Side-chain substitutions in a nanobody designed against CutA

The target is the cation tolerance protein CutA from Actinomycetes.

Target sequence: MTVHLVVTTATPDRKSGEQLAGSAVAARLAGTAQVVGPITSFFRHLGESGQGEEFNVTFKTTDARYAELEAHIIANHPWNKPEVTAVELVRGSADYLAWAEESTRRD

Starting nanobody, numbered sequentially along the chain: QVQLQESGGGLVQAGGSLRLSCAASGSTFSDYNMGWYRQAPGKQRELVAVIYNRWIDYADSVKGRFTISRDNAKNTVYLQMDSLRPEDTAVYYCNAQGADRPGPRYWGQGTQVTVSS

Predicted complex (target, then binder):
């Protein structure tokens, strides 16, 4: 049974988020990807609290492609040590899941 | 904690060139992604150019005319602006943000660029 994942990163601007989303789909590392933003990100850095505008990028992929997708995101990310995290889709509509699997098939 | 100071702005005729500089102090310069933003009167601040660790990006409106570069030995980032147009008139701001992960954005005070027709 195919394990489907939602993979998430965040970028400092919309253009870099769109570049990641587009390139991952073009390489068949994700079936779809979405850029959501602007979002307000809250963080701590060197003992200081802060916030900033960021963009959330989500990718729909499979466990079989996750390692390649993670490497792609890190290699093309504006930050050197970005968030790249995944959650499992425990259910989905059958037609969507079949399409997502085909869309991420290696050539 | 990085402090940024822009210089090199001024008045120039359309078709001319300017080179902006941004000197950084107070932190290790190589740890930052550096960029240039601009804000024209009545408009929102917009990205002009950014140097990320692995690549450079430009706003479509300036691609082919502007060149961003950095000199880590001098803790300075530059914006070479060629073929200037009246619509490039704005206050130009230097920006730094840590290169590794989310963190605060640091801004200079800005330098005025005015392009006369």

Every structure and binding outcome described here is a computational prediction rather than a measurement.

Step 1. The predicted affinity conferred by Y58→E + G103→K falls far below that of the starting nanobody, which remains the working design. Binder Y58 in CDR2 hydrogen bonds through its backbone to target K15, and G103 in CDR3 grazes target F43. The variant cannot be placed reliably on CutA. A long lysine may not fit where glycine sits, but neither substitution is tested alone.

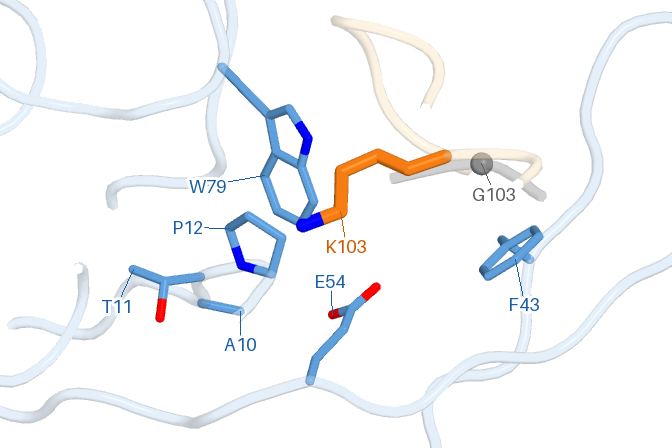
G103→K overlaid on the earlier pose near target P12, F43, E54 and W79, with the old side chain gray, the new one orange and target residues blue. Throughout, dashed lines are the polar contacts of just the one model drawn; the discussion ignores those that don't recur across predictions.

Step 2. Swapping in R54→K + W55→F is expected to make the nanobody a stronger binder, and both CDR2 substitutions are carried forward. Binder R54 hydrogen bonds to target N80, whereas K54 reaches the backbone of target I74, H77 and W79, where carbonyl oxygens plausibly suit its ammonium group. The ring at 55 moves from target S16 and Q19 onto P78. The pair prevails even though binder D57 loses its salt bridge to target K15 and now lies near the like-charged target D13.

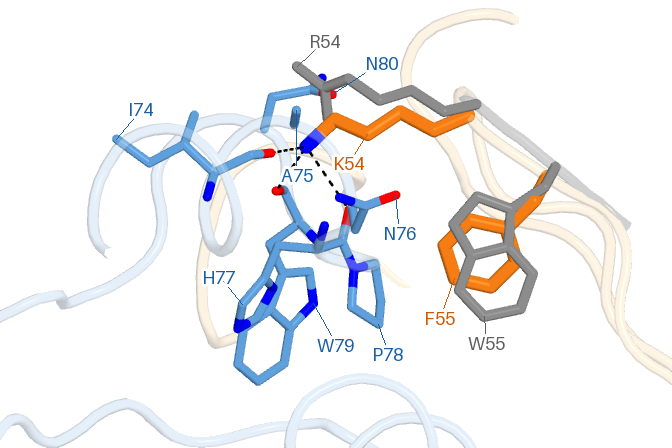
R54→K + W55→F beside the target segment from I74 to N80.

Step 3. Introduced into the working design, N33→E + K54→M severely impairs modelled binding and is discarded. No reliable complex emerges. Methionine cannot donate the hydrogen bonds that K54 offers the target backbone, and glutamate in CDR1 cannot replace N33 as a donor to the backbone of target P78. Either loss could contribute.

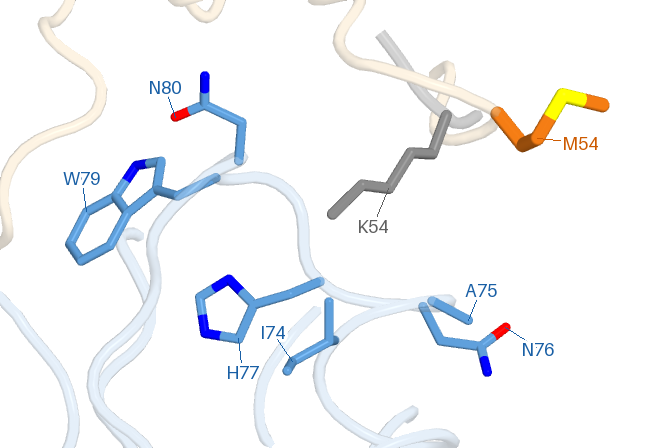
K54→M with target I74, H77 and W79.

Step 4. The computed affinity with Y52→F + D100→R trails that of the working design by a wide margin, and the pair is dropped. Phenylalanine lacks the hydroxyl through which Y52 in CDR2 bonds to target D13. In CDR3, D100 hydrogen bonds to target N80 and forms a salt bridge with target K81, which arginine would tend to repel. Both explanations are inferences, since the variant has no dependable placement.

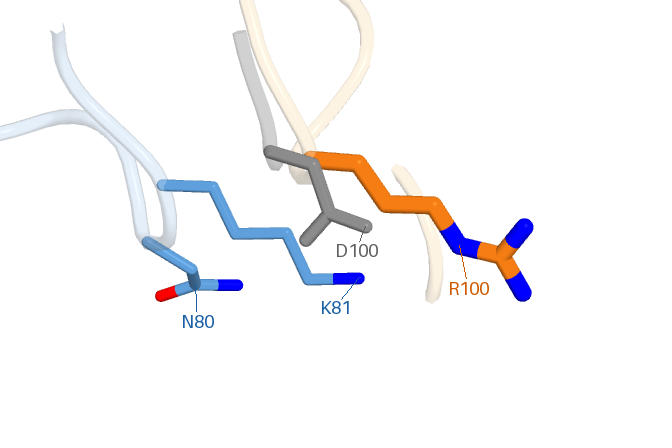
D100→R overlaid on the earlier pose, with target N80 and K81.

Step 5. Swapping in Y52→R + D100→E is predicted to leave a much weaker binder, again without a credible complex, so the working design stands. Arginine might seem a partner for target D13, but it removes the ring that rests against target P12 and P78. Glutamate keeps the charge at 100, though its extra length may misalign it with target N80 and K81.

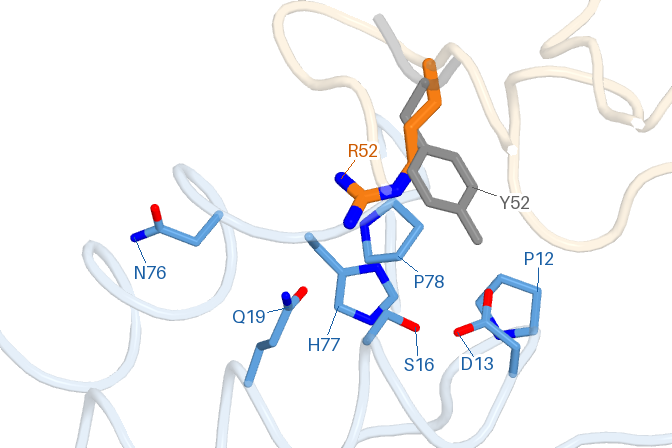
Y52→R overlaid on the earlier pose, with target P12, D13 and P78.

Step 6. The single CDR2 substitution D57→N boosts predicted binding and joins the working design. Asparagine stays against target K15, removes the negative charge near target D13, and hydrogen bonds to S16 and Q19 on the target helix. A neutral amide of the same size thus appears to exchange a repulsion for useful polar contacts.

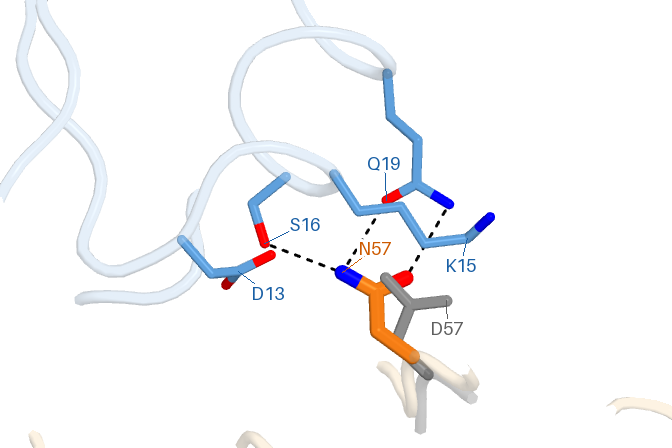
D57→N with target D13, K15, S16 and Q19.

Step 7. The modelled affinity conferred by G98→A roughly equals that of the working design, which keeps its glycine. This CDR3 residue goes from brushing target W79 to forming a backbone hydrogen bond with it, and binder P104 gains contact with target F43. The methyl group seems to fit, but the added contacts bring no evident benefit.

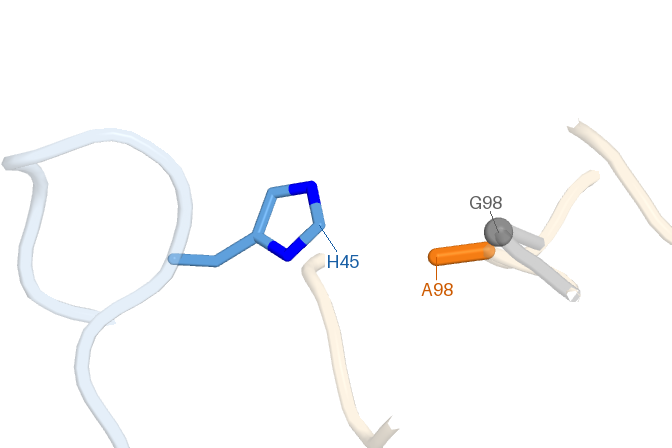
G98→A with target H45.

Step 8. Swapping in Y52→F + F55→W is expected to weaken binding greatly, and neither is retained. Binder F52 still lies against target P12, D13 and P78 but makes no hydrogen bond to D13. The larger W55 extends to target N76, while binder K54 loses its bond to the backbone of target W79. The missing hydroxyl is a plausible cause, although the tryptophan may share responsibility.

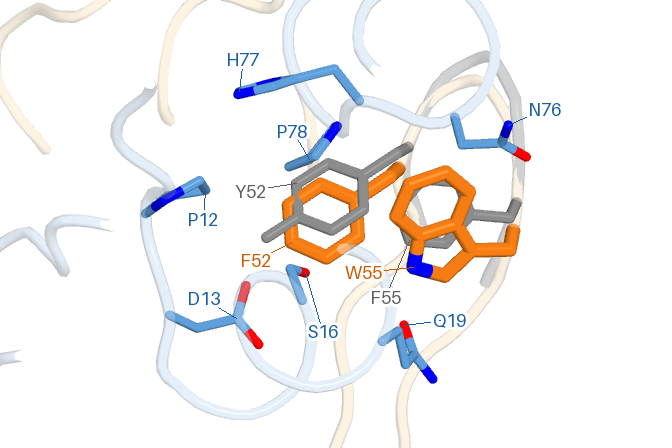
Y52→F + F55→W with target P12, D13, N76, H77 and P78.

Step 9. On its own, Y52→I sharply impairs computed binding, so tyrosine stays. Isoleucine touches target P78 but gives up both the contact with target P12 and the hydrogen bond to target D13. Binder L47 and N57 also lose their packing against target D13 and K15, respectively. This step isolates position 52 and suggests that a short hydrophobic side chain cannot replace the reach and polar tip of tyrosine.

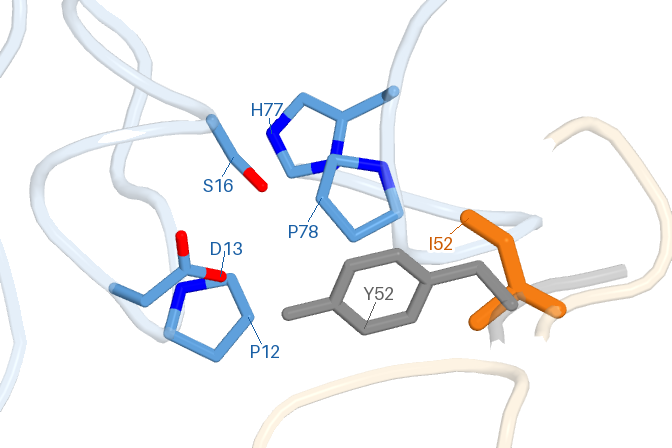
Y52→I with target P12, D13 and P78.

Step 10. The predicted affinity with Y52→R + N53→G lies far below that of the working design, and the pair is rejected. Besides removing the tyrosine, it deletes the CDR2 amide that hydrogen bonds to target N80, and glycine may loosen the loop. The variant's position on CutA is too uncertain to show new contacts.

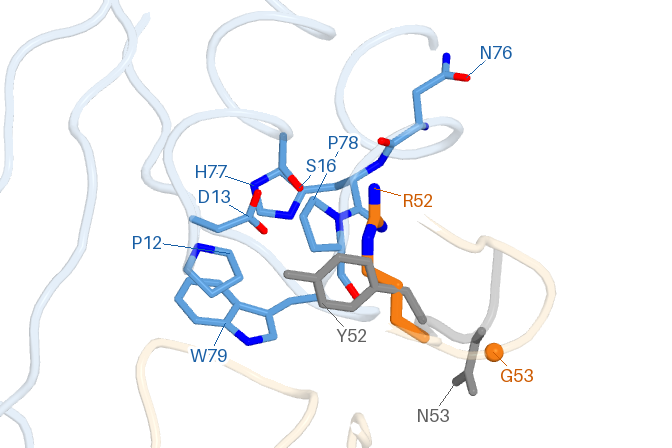
Y52→R + N53→G overlaid on the earlier pose, with target P12, D13, P78 and W79.

Step 11. Swapping in N57→Y yields a weaker predicted binder, and asparagine is kept. The ring spreads over target K15, S16 and Q19, but the hydrogen bonds to the latter two disappear. Broad aromatic contact apparently does not compensate on this polar helix surface.

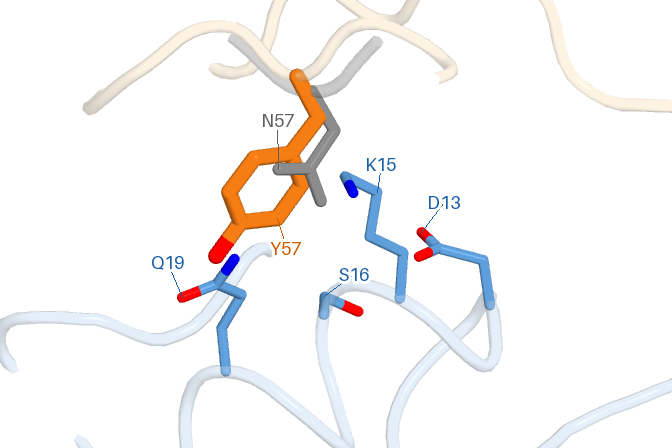
N57→Y with target K15, S16 and Q19.

Step 12. Placed in the working design, N33→Y + Y52→W greatly impairs modelled binding and is set aside. Binder Y33, replacing a residue only marginally in contact, takes over the former role of Y52 at target P12, D13 and P78, while W52 bonds to the backbone of target N76 and H77. The nanobody shifts, however, breaking the hydrogen bonds from binder N53 to target N80 and from binder K54 to target I74 and H77. The bulkier pair seems to gain its contacts by displacing CDR2.

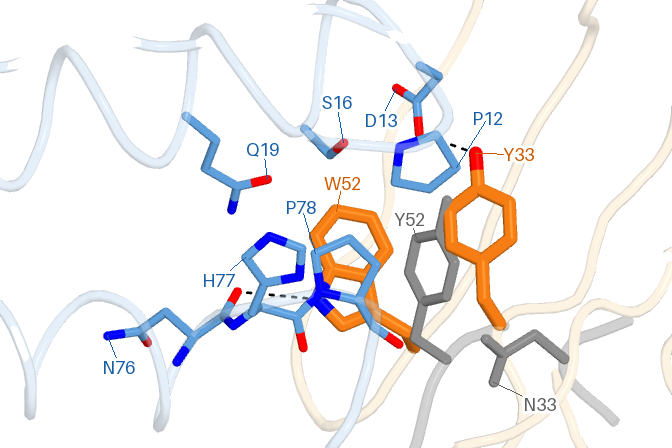
N33→Y + Y52→W with target P12, D13, N76, H77 and P78.

Step 13. The computed affinity conferred by N57→D + P104→G trails far behind that of the working design, which is unchanged. Aspartate forms a salt bridge with target K15 but forfeits the bonds to target S16 and Q19, reversing step 6. In CDR3, glycine all but loses the contact that proline makes with target H45, and binder Y52 parts from target P12. Both substitutions may carry a cost.

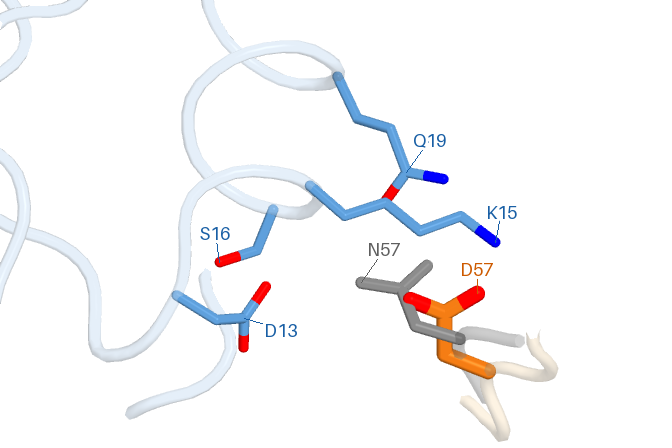
N57→D with target D13, K15, S16 and Q19.

Step 14. Swapping in N57→I + P104→L is predicted to give a stronger binder, which becomes the working design. Binder I57 lies against target K15 and S16 without the hydrogen bonds of asparagine. Binder L104 keeps the contact with target H45 and adds a backbone hydrogen bond to it, plausibly because leucine has the amide hydrogen that proline lacks. Binder F55 also reaches target S16, while K54 loses its bond to target W79. The gain cannot be assigned to either substitution alone.

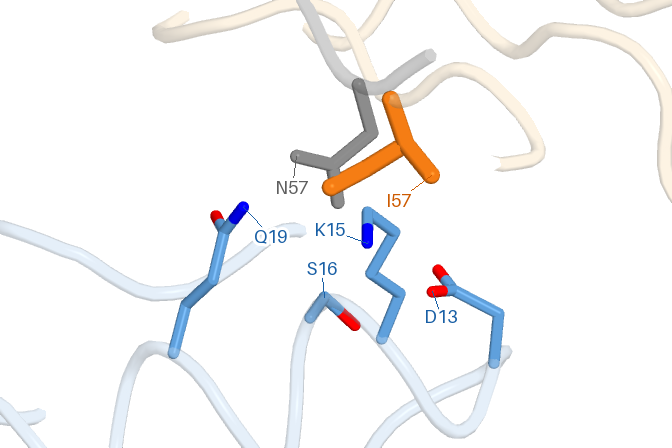
N57→I with target D13, K15, S16 and Q19.

Step 15. Introduced together, G98→D + L104→P leave expected binding essentially unaltered and are not adopted. Proline still touches target H45 but loses the backbone hydrogen bond. Meanwhile binder D98 bonds to that histidine and, through its backbone, to target W79. The effects may cancel, or both may be small.

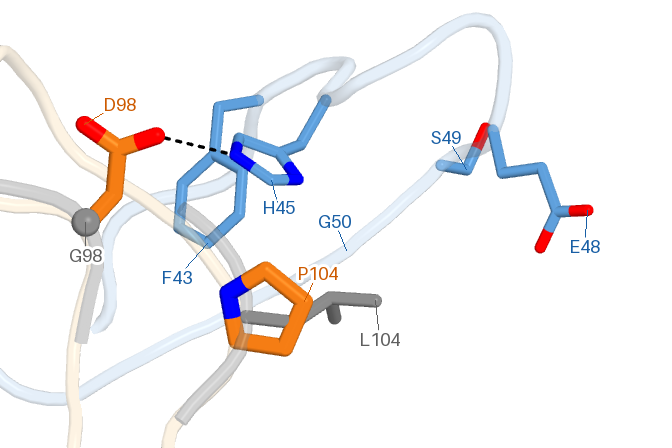
G98→D + L104→P with target F43, H45 and E48.

Step 16. The modelled affinity with I57→Y + Q97→L trails that of the working design, so neither is kept. Tyrosine extends the contact at 57 to target Q19, and leucine in CDR3 settles against target P12 and W79, which glutamine only skims. These added contacts do not explain the decline, although tyrosine at 57 is also unfavorable in step 11.

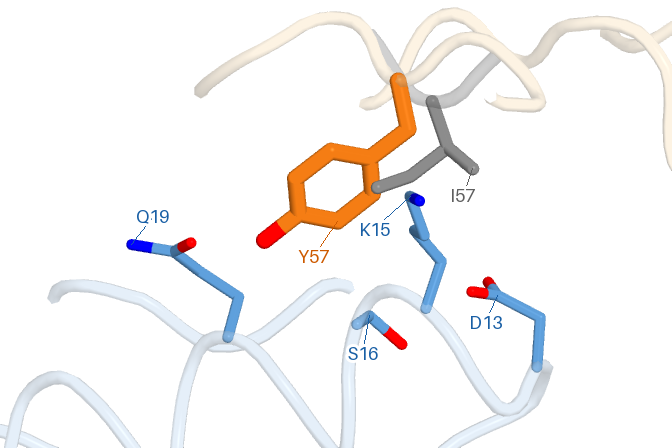
I57→Y with target K15, S16 and Q19.

The best design overall is that of step 14, which carries R54→K + W55→F + D57→I + P104→L. It is predicted to bind far better than the starting nanobody, with a confidently modelled interface.

Final sequence: QVQLQESGGGLVQAGGSLRLSCAASGSTFSDYNMGWYRQAPGKQRELVAVIYNKFIIYADSVKGRFTISRDNAKNTVYLQMDSLRPEDTAVYYCNAQGADRPGLRYWGQGTQVTVSS

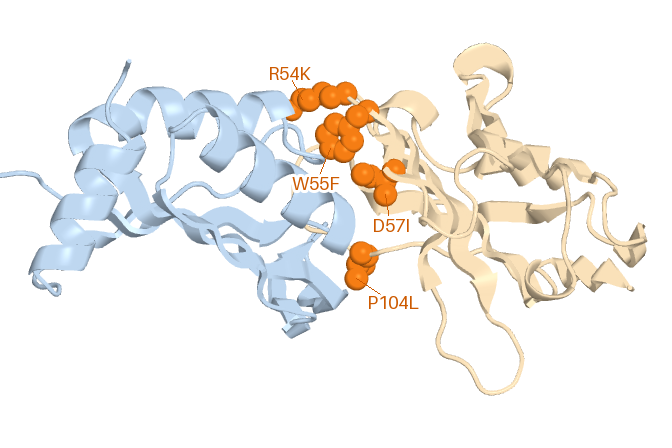
The final complex, with CutA pale blue, the nanobody pale orange and the side chains that differ from the start as orange spheres.

Against this face of CutA, the predictions favor an interface carried mainly by CDR2 and CDR3. The clearest preference is tyrosine at binder position 52, with its ring against target P12 and P78 and its hydroxyl bonded to target D13. Beside it, the favored design has an amide at 53 for target N80, a lysine at 54 donating to the backbone of target I74 and H77, and a phenylalanine at 55 against target P78. At 57, facing target K15 and S16, the predictions prefer a neutral side chain of moderate size, such as asparagine or isoleucine, over aspartate or tyrosine.

In CDR3, they favor aspartate at 100 for target N80 and K81, and leucine or possibly proline at 104 against target H45, although this evidence comes from paired substitutions. Binder P102, never varied, contacts target F43, E54 and W79. The predictions argue against replacing Y52 and, less directly, against removing hydrogen bond donors at binder positions 33, 53 and 54, placing lysine at 103, or trimming 104 to glycine.